# Fitting a minibinder to a cytochrome c surface

The binder covers a patch where a loop and two short helical stretches meet on a cytochrome c domain-containing protein from Alphaproteobacteria. The glycine-rich loop offers backbone groups for hydrogen bonding, and the surface around it mixes hydrophobic and polar side chains.

The target sequence: MMDKLRSFVVLAAVALGAGAVEAQEFPEGEKIYQKVCRNCHGPKARGVGSFPKLVGFSAEYLADRLKQYRAGETVGPNSALMKPVSVKLSDEEIQDLAGYVANTFP

The starting minibinder, 93 residues long: HLTPDEKEFEKLKEKVLKMSDKEAEKFIDEKLGLQKPKMDEKVFKEMVKIQKPYLIKLIKKIKDLDKQGNDVAESYSLLSENEKNAIFFYLPQ

Predicted structure:
Amino acid sequence: MMDKLRSFVVLAAVALGAGAVEAQEFPEGEKIYQKVCRNCHGPKARGVGSFPKLVGFSAEYLADRLKQYRAGETVGPNSALMKPVSVKLSDEEIQDLAGYVANTFP
Amino acid sequence: HLTPDEKEFEKLKEKVLKMSDKEAEKFIDEKLGLQKPKMDEKVFKEMVKIQKPYLIKLIKKIKDLDKQGNDVAESYSLLSENEKNAIFFYLPQ
């Protein structure tokens, strides 16, 4: 993600009538990633040890995989670990998390 | 001349070359244990179950690369990105 100051300055310049214009931020997704996902997928989502990278995937792909893990489906080598991580996520949280990852780690 | 990342790898290499297999396993247990307060206990136990064998193999690979005559920079270049990330994330010096 670009420097927050530069993004904020651009948003502030339009603040006078553009409160609905957001810089495609995903605040709940960022919170979830930093608290939960980072410890296995890494601070830059490039993978750590046995755990895969998340860079280069679309938000739709990531959201679909999270829904599959939440449902208890075995869709890859780490599915058993991803279920307890994903089981409490709402659809909204999944969409925000997937958006965050896809946008921040393209 | 070594990069900062190669210097950190060098510190780990020097430490693990002095370790028996039992000492390396204990070292890995201690380092993975540092993640426990950062995550749910159930998730932590599953993470350890998956990552501990990987880290054991990684330490063995580091030792084997040294035995093959590779210097620090050569050994570092032969590690995968995931292996390097594991060193810096789980085994910082």
């Amino acid at each position: 993600m670009m420097d927050k100051l530069r993004s904020f300055v651009v948003l502030a310049a339009v603040a006078l009538g553009a409160g609905a214009v957001e810089a495609q931020e995903f605040p709940e997704g960022e919170k979830i990633y930093q608290k939960v996902c980072r410890n296995c997928h890494g601070p830059k989502a490039r993978g750590v040890g046995s755990f895969p990278k998340l860079v280069g995937f679309s938000a739709e792909y990531l959201a679909d995989r999270l829904k599959q893990y939440r449902a208890g489906e075995t869709v890859g080598p780490n599915s058993a670990l991803m279920k307890p991580v994903s089981v409490k996520l709402s659809d909204e949280e999944i969409q925000d998390l997937a958006g965050y990852v896809a946008n921040t780690f393209p | 001349h070594l990069t900062p990342d190669e210097k950190e790898f060098e510190k780990l290499k020097e430490k693990v070359l002095k370790m028996s297999d039992k000492e390396a396993e204990k070292f890995i247990d201690e380092k993975l244990g540092l993640q426990k307060p950062k995550m749910d206990e159930k998730v932590f136990k599953e993470m350890v179950k998956i990552q501990k064998p990987y880290l054991i193999k990684l330490i063995k690979k580091i030792k084997d690369l040294d035995k093959q005559g590779n210097d620090v920079a050569e050994s570092y270049s032969l590690l995968s990105e995931n292996e390097k990330n594991a060193i810096f994330f789980y085994l910082p010096q």

The binder's helices 3 and 5 lie against the target loop around Val48, Gly49, Ser50 and Phe51. Helix 3 also reaches target Leu81, Pro84 and Val85, while helices 2 and 5 meet target Asn39. All structures and binding effects here come from computation, not from measurement. Each step makes one swap in the baseline, the best design so far, and is compared with it.

## Around target Asn39 and Val48

Binder Lys38, in helix 2, hydrogen-bonds through its backbone to target Asn39. Can you tell whether K38A damages the interface? No, predicted binding holds, and the baseline stays. Alanine makes the same backbone bond, which suggests that the lysine side chain adds little here.

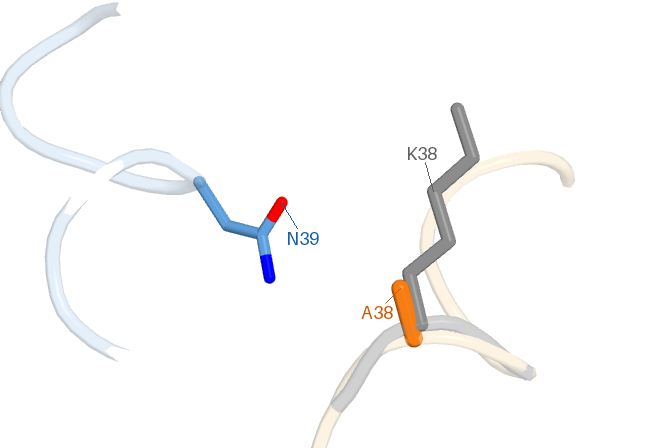
K38A beside target Asn39, with the old side chain in gray, the new one in orange and target residues in blue. In every panel, a dashed line is a polar contact in that particular model; the text follows the consensus of the predictions, so the two can differ.

Binder Tyr90, in helix 5, hydrogen-bonds to the backbone of target Asn39 and packs on Val48. Would you say Y90L raises binding? It doesn't; predicted binding falls, and tyrosine stays. The variant has no reliable pose to inspect, but leucine lacks both the ring and the hydroxyl, so it presumably cannot replace that hydrogen bond.

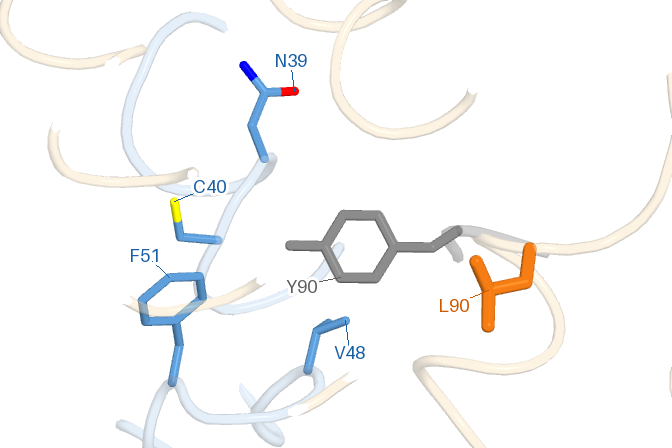
Y90L with target Asn39, Cys40, Val48 and Phe51.

Binder Ala86, also in helix 5, only grazes target Val48 and Gly49. True or false: A86R changes binding very little? False; predicted binding deteriorates sharply, and the swap is dropped. The binder can no longer be placed with confidence. Probably the helix lies too close to the loop to admit a long, charged side chain, so a residue with little contact can still matter for being small.

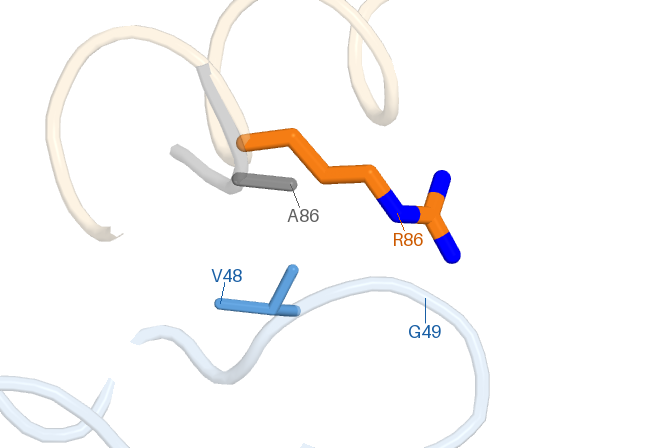
A86R with target Val48 and Gly49.

## The edges of the interface

Binder Tyr54, in helix 3, rests on target Gly49 and Ser50. Is there any binding benefit from Y54F? No benefit and no harm are predicted, so the baseline is unchanged. Phenylalanine covers the same two residues, suggesting that the ring does the work and the hydroxyl is dispensable.

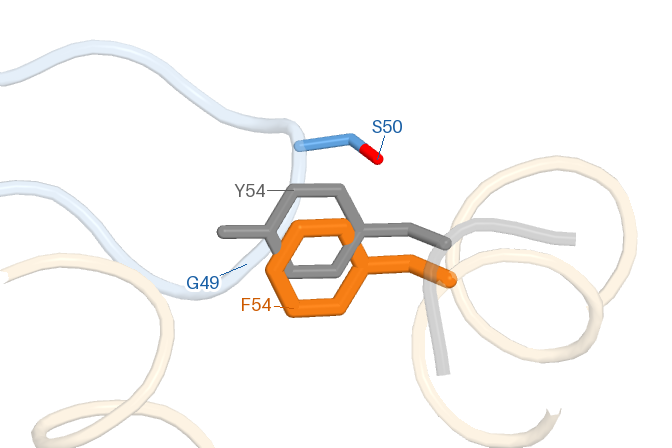
Y54F with target Gly49 and Ser50.

Binder Glu46, in helix 3, lies against target Leu81. Keep or toss E46D? Either would do, as predicted binding is about the same, and glutamate remains. Aspartate still meets Leu81, and binder Ile50 picks up a contact with target Asn78. Shortening the side chain leaves an acid beside a hydrophobic residue, which may be why little changes.

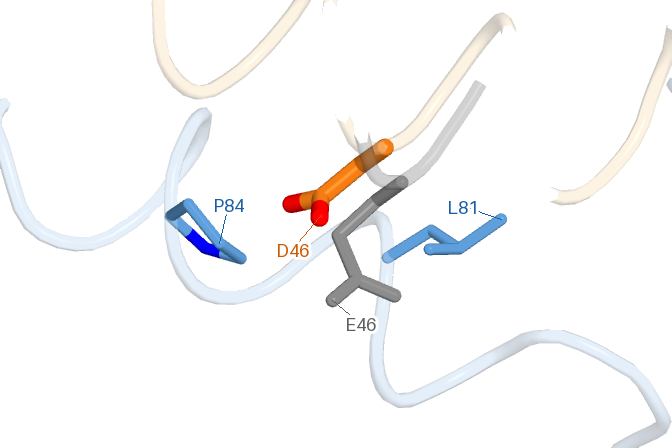
E46D with target Leu81 and Pro84.

Binder Gln35, in helix 2, just brushes target Asn39. Can you tell whether Q35Y harms the interface? No, it likely benefits binding, and it enters the baseline. Tyrosine packs against Asn39, and its broad ring plausibly turns a glancing contact into a useful one.

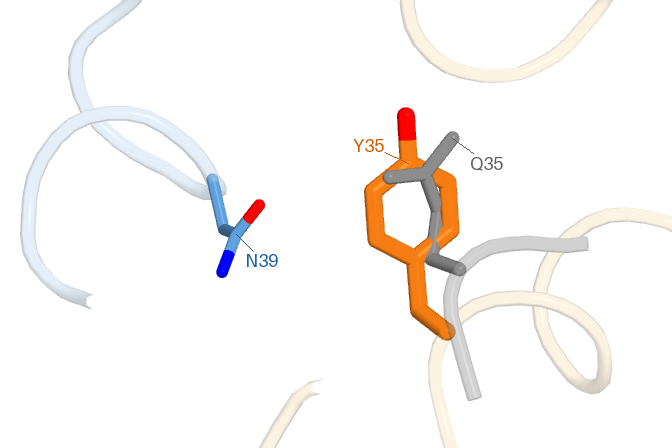
Q35Y with target Asn39.

## Target Ser50, Phe51 and their surroundings

Binder Ile50, in helix 3, packs on target Phe51 and Leu81, and in the current baseline its backbone hydrogen-bonds to Ser50. Does I50W raise binding? It doesn't; it lowers predicted binding and is set aside. Tryptophan retains only the Phe51 contact. Binder Lys42 also loses touch with target Pro84, and binder Gln51 with target Gly49, so the bulky ring seems to disturb the seating of the helix.

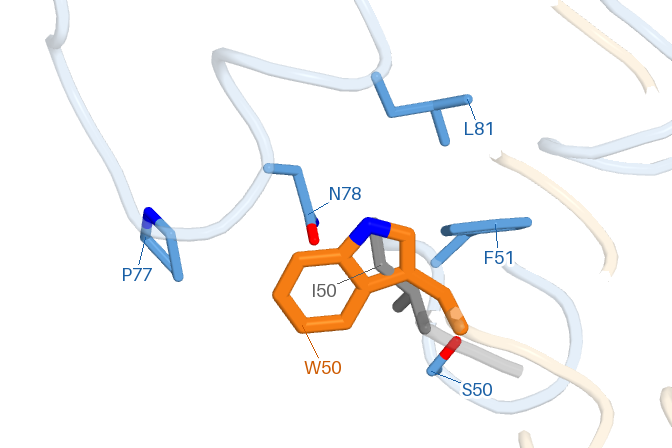
I50W with target Ser50, Phe51, Pro77, Asn78 and Leu81.

Next along the helix, binder Gln51 hydrogen-bonds to the backbone of target Val48 and Ser50 and to the Ser50 side chain, while packing on Gly49 and Phe51. True or false: Q51W makes little difference to binding? False; the predicted loss is large, and glutamine stays. No dependable pose emerges. A rigid double ring is probably unable to fit where a slender polar side chain meets the loop.

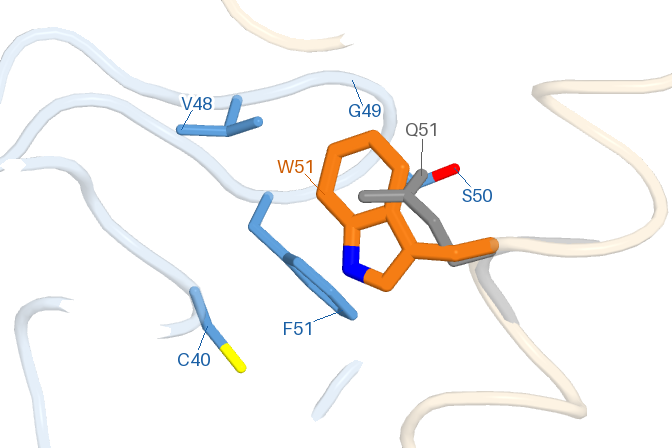
Q51W laid onto the earlier design's pose, with target Cys40, Val48, Gly49, Ser50 and Phe51.

Back in helix 2, binder Lys38 now only skims target Lys35 and Asn39. Is there any binding benefit from K38H? None. It is predicted to be a serious liability and is discarded. Histidine skims the same residues, and binder Met47 gains a contact with target Cys40. These contacts do not explain the loss.

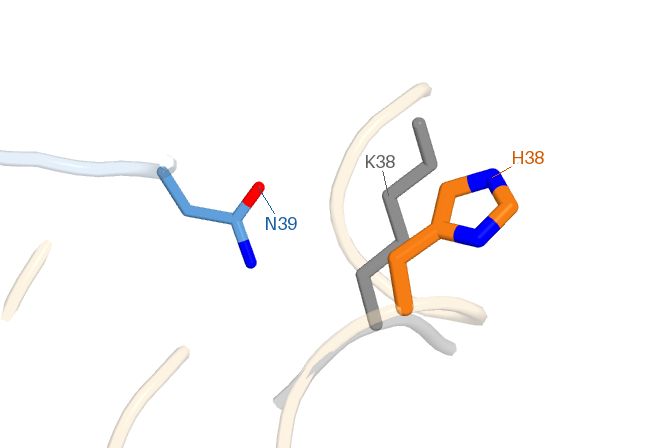
K38H with target Asn39.

Binder Gln51 still makes its hydrogen bonds to target Val48 and Ser50. Keep or toss Q51H? Toss; predicted binding worsens greatly, and the binder's placement becomes uncertain. Histidine can donate and accept hydrogen bonds, but its ring likely holds those atoms in unsuitable places. Polarity alone appears insufficient here.

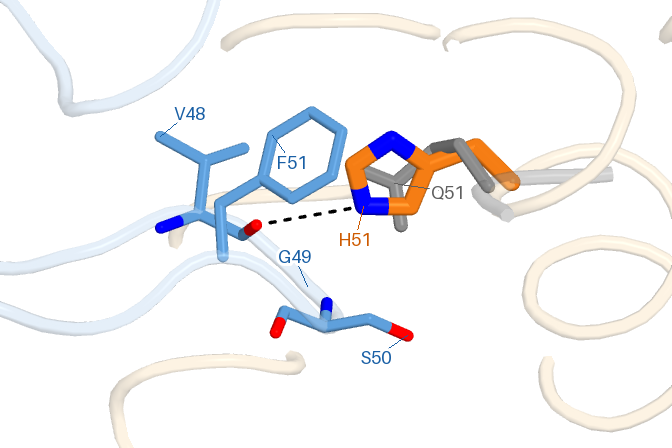
Q51H with target Val48, Gly49, Ser50 and Phe51.

Binder Tyr54 lies across target Gly49 and Ser50. Can you tell whether Y54H damages the interface? Yes, binding likely suffers, so tyrosine is retained. Histidine touches the same two residues, so the contacts alone give no reason. Since phenylalanine is tolerated, a larger, less polar ring may simply cover this stretch of loop better.

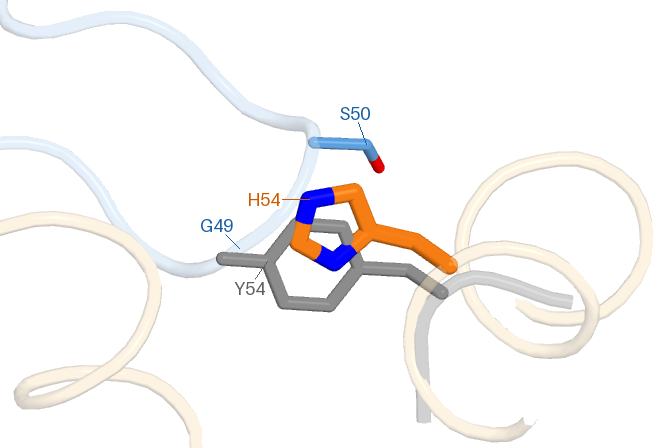
Y54H with target Gly49 and Ser50.

Binder Met47, in helix 3, packs on target Phe51. Would you say M47F raises binding? It does in the prediction, and the swap joins the baseline. Phenylalanine keeps the Phe51 contact and reaches target Cys40 as well. A flat, rigid ring probably fills this hydrophobic space more fully than flexible methionine.

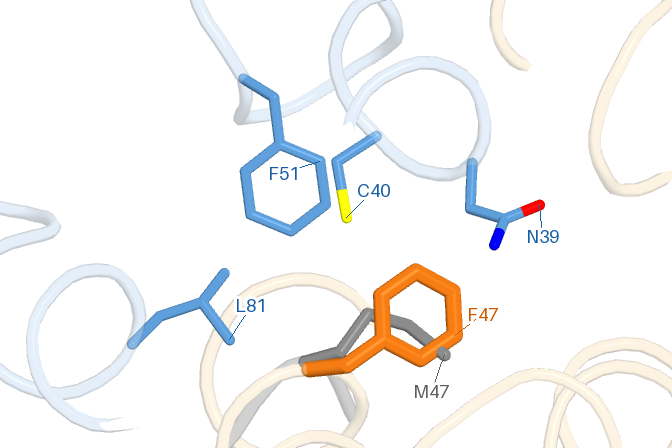
M47F with target Asn39, Cys40, Phe51 and Leu81.

## Target Asn39 and Cys40

Binder Lys38 makes only faint contact with target Asn39 in this baseline. True or false: K38R changes binding very little? True, as computed, and lysine stays. Arginine packs on Asn39, but the added contact apparently counts for little. Alanine and arginine are both tolerated, so neither length nor charge accounts for the histidine result.

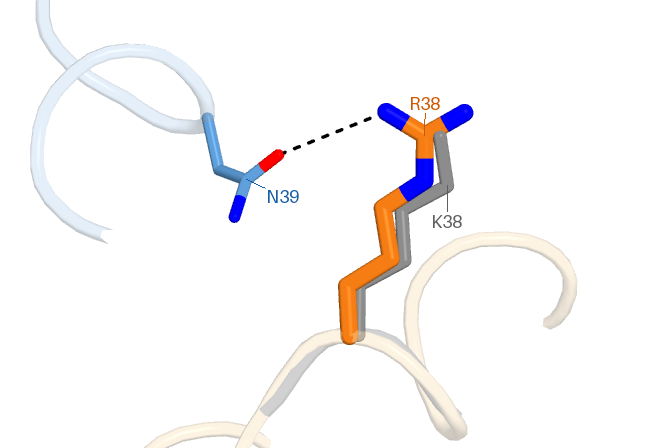
K38R with target Asn39.

Binder Tyr90 continues to hydrogen-bond to the backbone of target Asn39 and to pack on Val48. Is there any binding benefit from Y90F? None; the predicted loss is large, and the baseline stands. Phenylalanine keeps the Val48 contact but loses the hydrogen bond. Only the hydroxyl is removed, which points to that bond as important and agrees with the leucine result. The same chemical change is neutral at binder position 54, where tyrosine only packs.

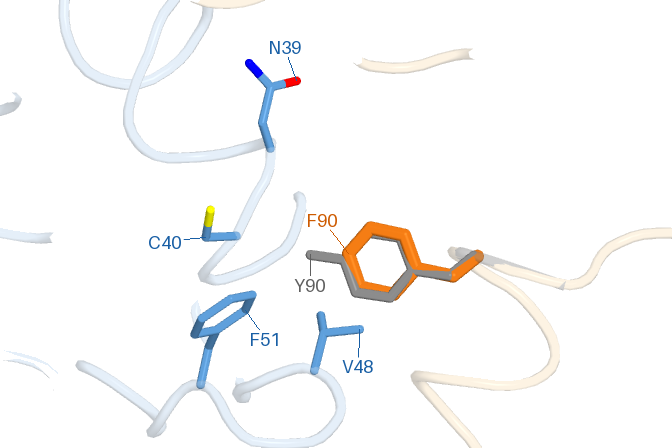
Y90F with target Asn39, Cys40, Val48 and Phe51.

Binder Phe47 sits against target Cys40 and Phe51. Keep or toss F47Q? Toss; predicted binding is far worse. The complex has no trustworthy pose, but a polar amide is a poor match for those hydrophobic neighbors. Methionine and phenylalanine both serve here, so the loss of nonpolar packing is the likely cause.

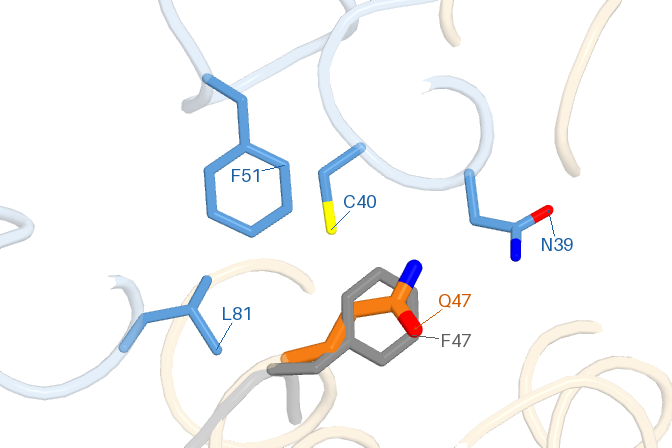
F47Q with target Asn39, Cys40, Phe51 and Leu81.

## Along the face of helix 3

Binder Glu46 now rests on target Ala80 and Leu81. Can you tell whether E46L damages the interface? No, binding is predicted to improve, and leucine is carried forward. It packs on Leu81 without the Ala80 contact, while binder Lys38 settles against target Asn39. The gain probably comes from replacing an acid with a hydrocarbon side chain beside a nonpolar patch, something the swap to aspartate does not do.

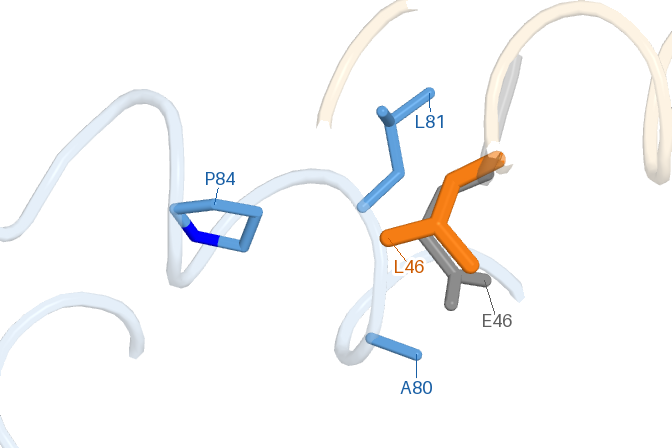
E46L with target Ala80, Leu81 and Pro84.

Binder Gln51 hydrogen-bonds to target Val48 and Ser50 and packs on Gly49 and Phe51. Does Q51E raise binding? It does, by prediction, and this becomes the baseline. Glutamate gives up the Val48 bond but keeps the packing and the bonds to Ser50's backbone and side chain. Binder Tyr90 also gains a contact with target Phe51. Unlike tryptophan and histidine, glutamate preserves glutamine's shape, and its charged carboxylate may accept hydrogen bonds from Ser50 more strongly.

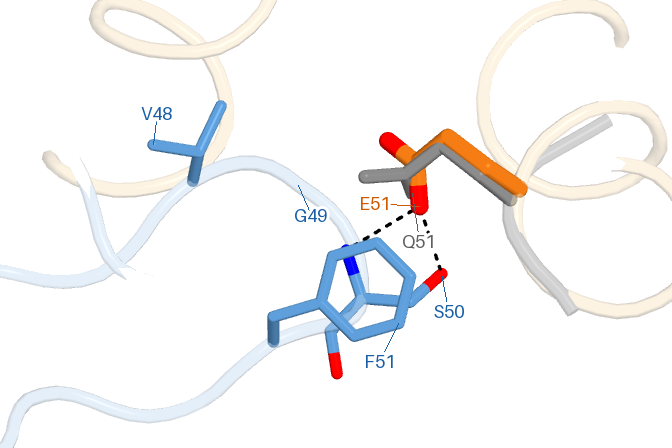
Q51E with target Val48, Gly49, Ser50 and Phe51.

Binder Leu46 packs on target Leu81. True or false: L46I leaves binding much as it is? True in the prediction, so leucine remains. Isoleucine touches both Ala80 and Leu81 with no clear advantage, suggesting that hydrophobic character matters more here than exact branching.

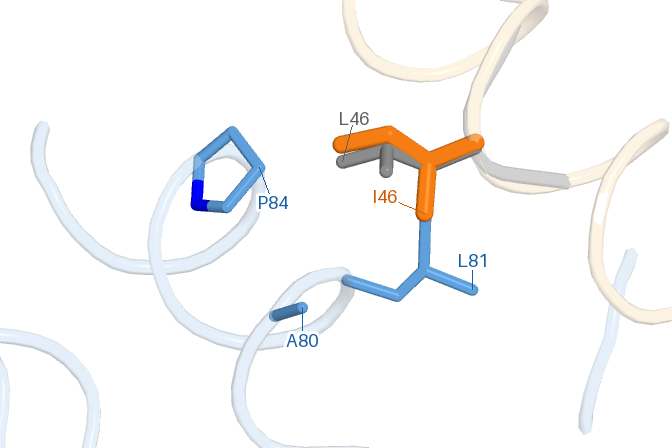
L46I with target Ala80, Leu81 and Pro84.

Binder Lys42, in helix 3, leans on target Pro84. Is there any binding benefit from K42E? Neither benefit nor harm is predicted, and lysine stays. Glutamate leans on Pro84 too. Proline is uncharged, so the contact probably relies on the carbon stem that both side chains offer.

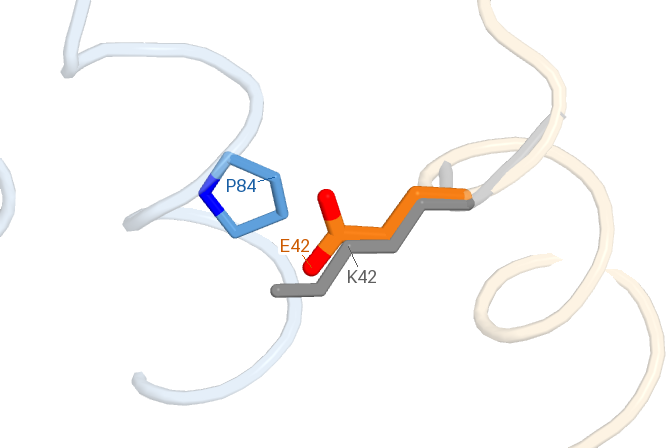
K42E with target Pro84.

## What this target wants from a binder

The best design carries Q35Y, E46L, M47F and Q51E. Its predicted binding is far better than that of the start, and its interface is modelled with confidence.

Its sequence: HLTPDEKEFEKLKEKVLKMSDKEAEKFIDEKLGLYKPKMDEKVFKLFVKIEKPYLIKLIKKIKDLDKQGNDVAESYSLLSENEKNAIFFYLPQ

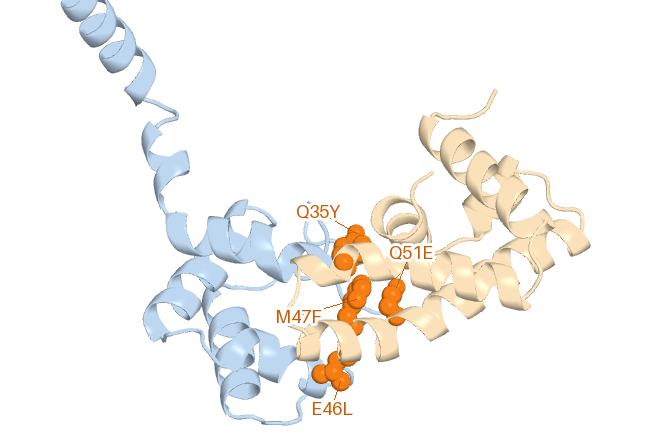
The final complex, with the target in pale blue, the binder in pale orange and the side chains that differ from the start as orange spheres.

The predictions favor a hydrophobic face on helix 3, matched to target Cys40, Phe51 and Leu81. That means phenylalanine at binder position 47, leucine or isoleucine at 46, and isoleucine over tryptophan at 50. They also favor tyrosine at 35 to cover target Asn39, and tyrosine or phenylalanine at 54 to cover target Gly49 and Ser50.

Among the polar contacts, the predictions favor a slender hydrogen-bond acceptor at binder position 51, with glutamate ahead of glutamine, and a tyrosine at 90 whose hydroxyl reaches the backbone of target Asn39. Other modelled contacts are never tested by a swap. Binder Glu81 forms a salt bridge with target Arg46, binder Asn82 and Asn85 hydrogen-bond to the loop backbone, and binder Met39, Val43 and Phe89 add packing.

Binder position 42 appears to accept either charge, and 38 tolerates alanine, lysine or arginine, though not histidine. The predictions also argue against arginine in place of the small alanine at 86, tryptophan or histidine at 51, glutamine at 47, histidine at 54, and removing the hydroxyl at 90.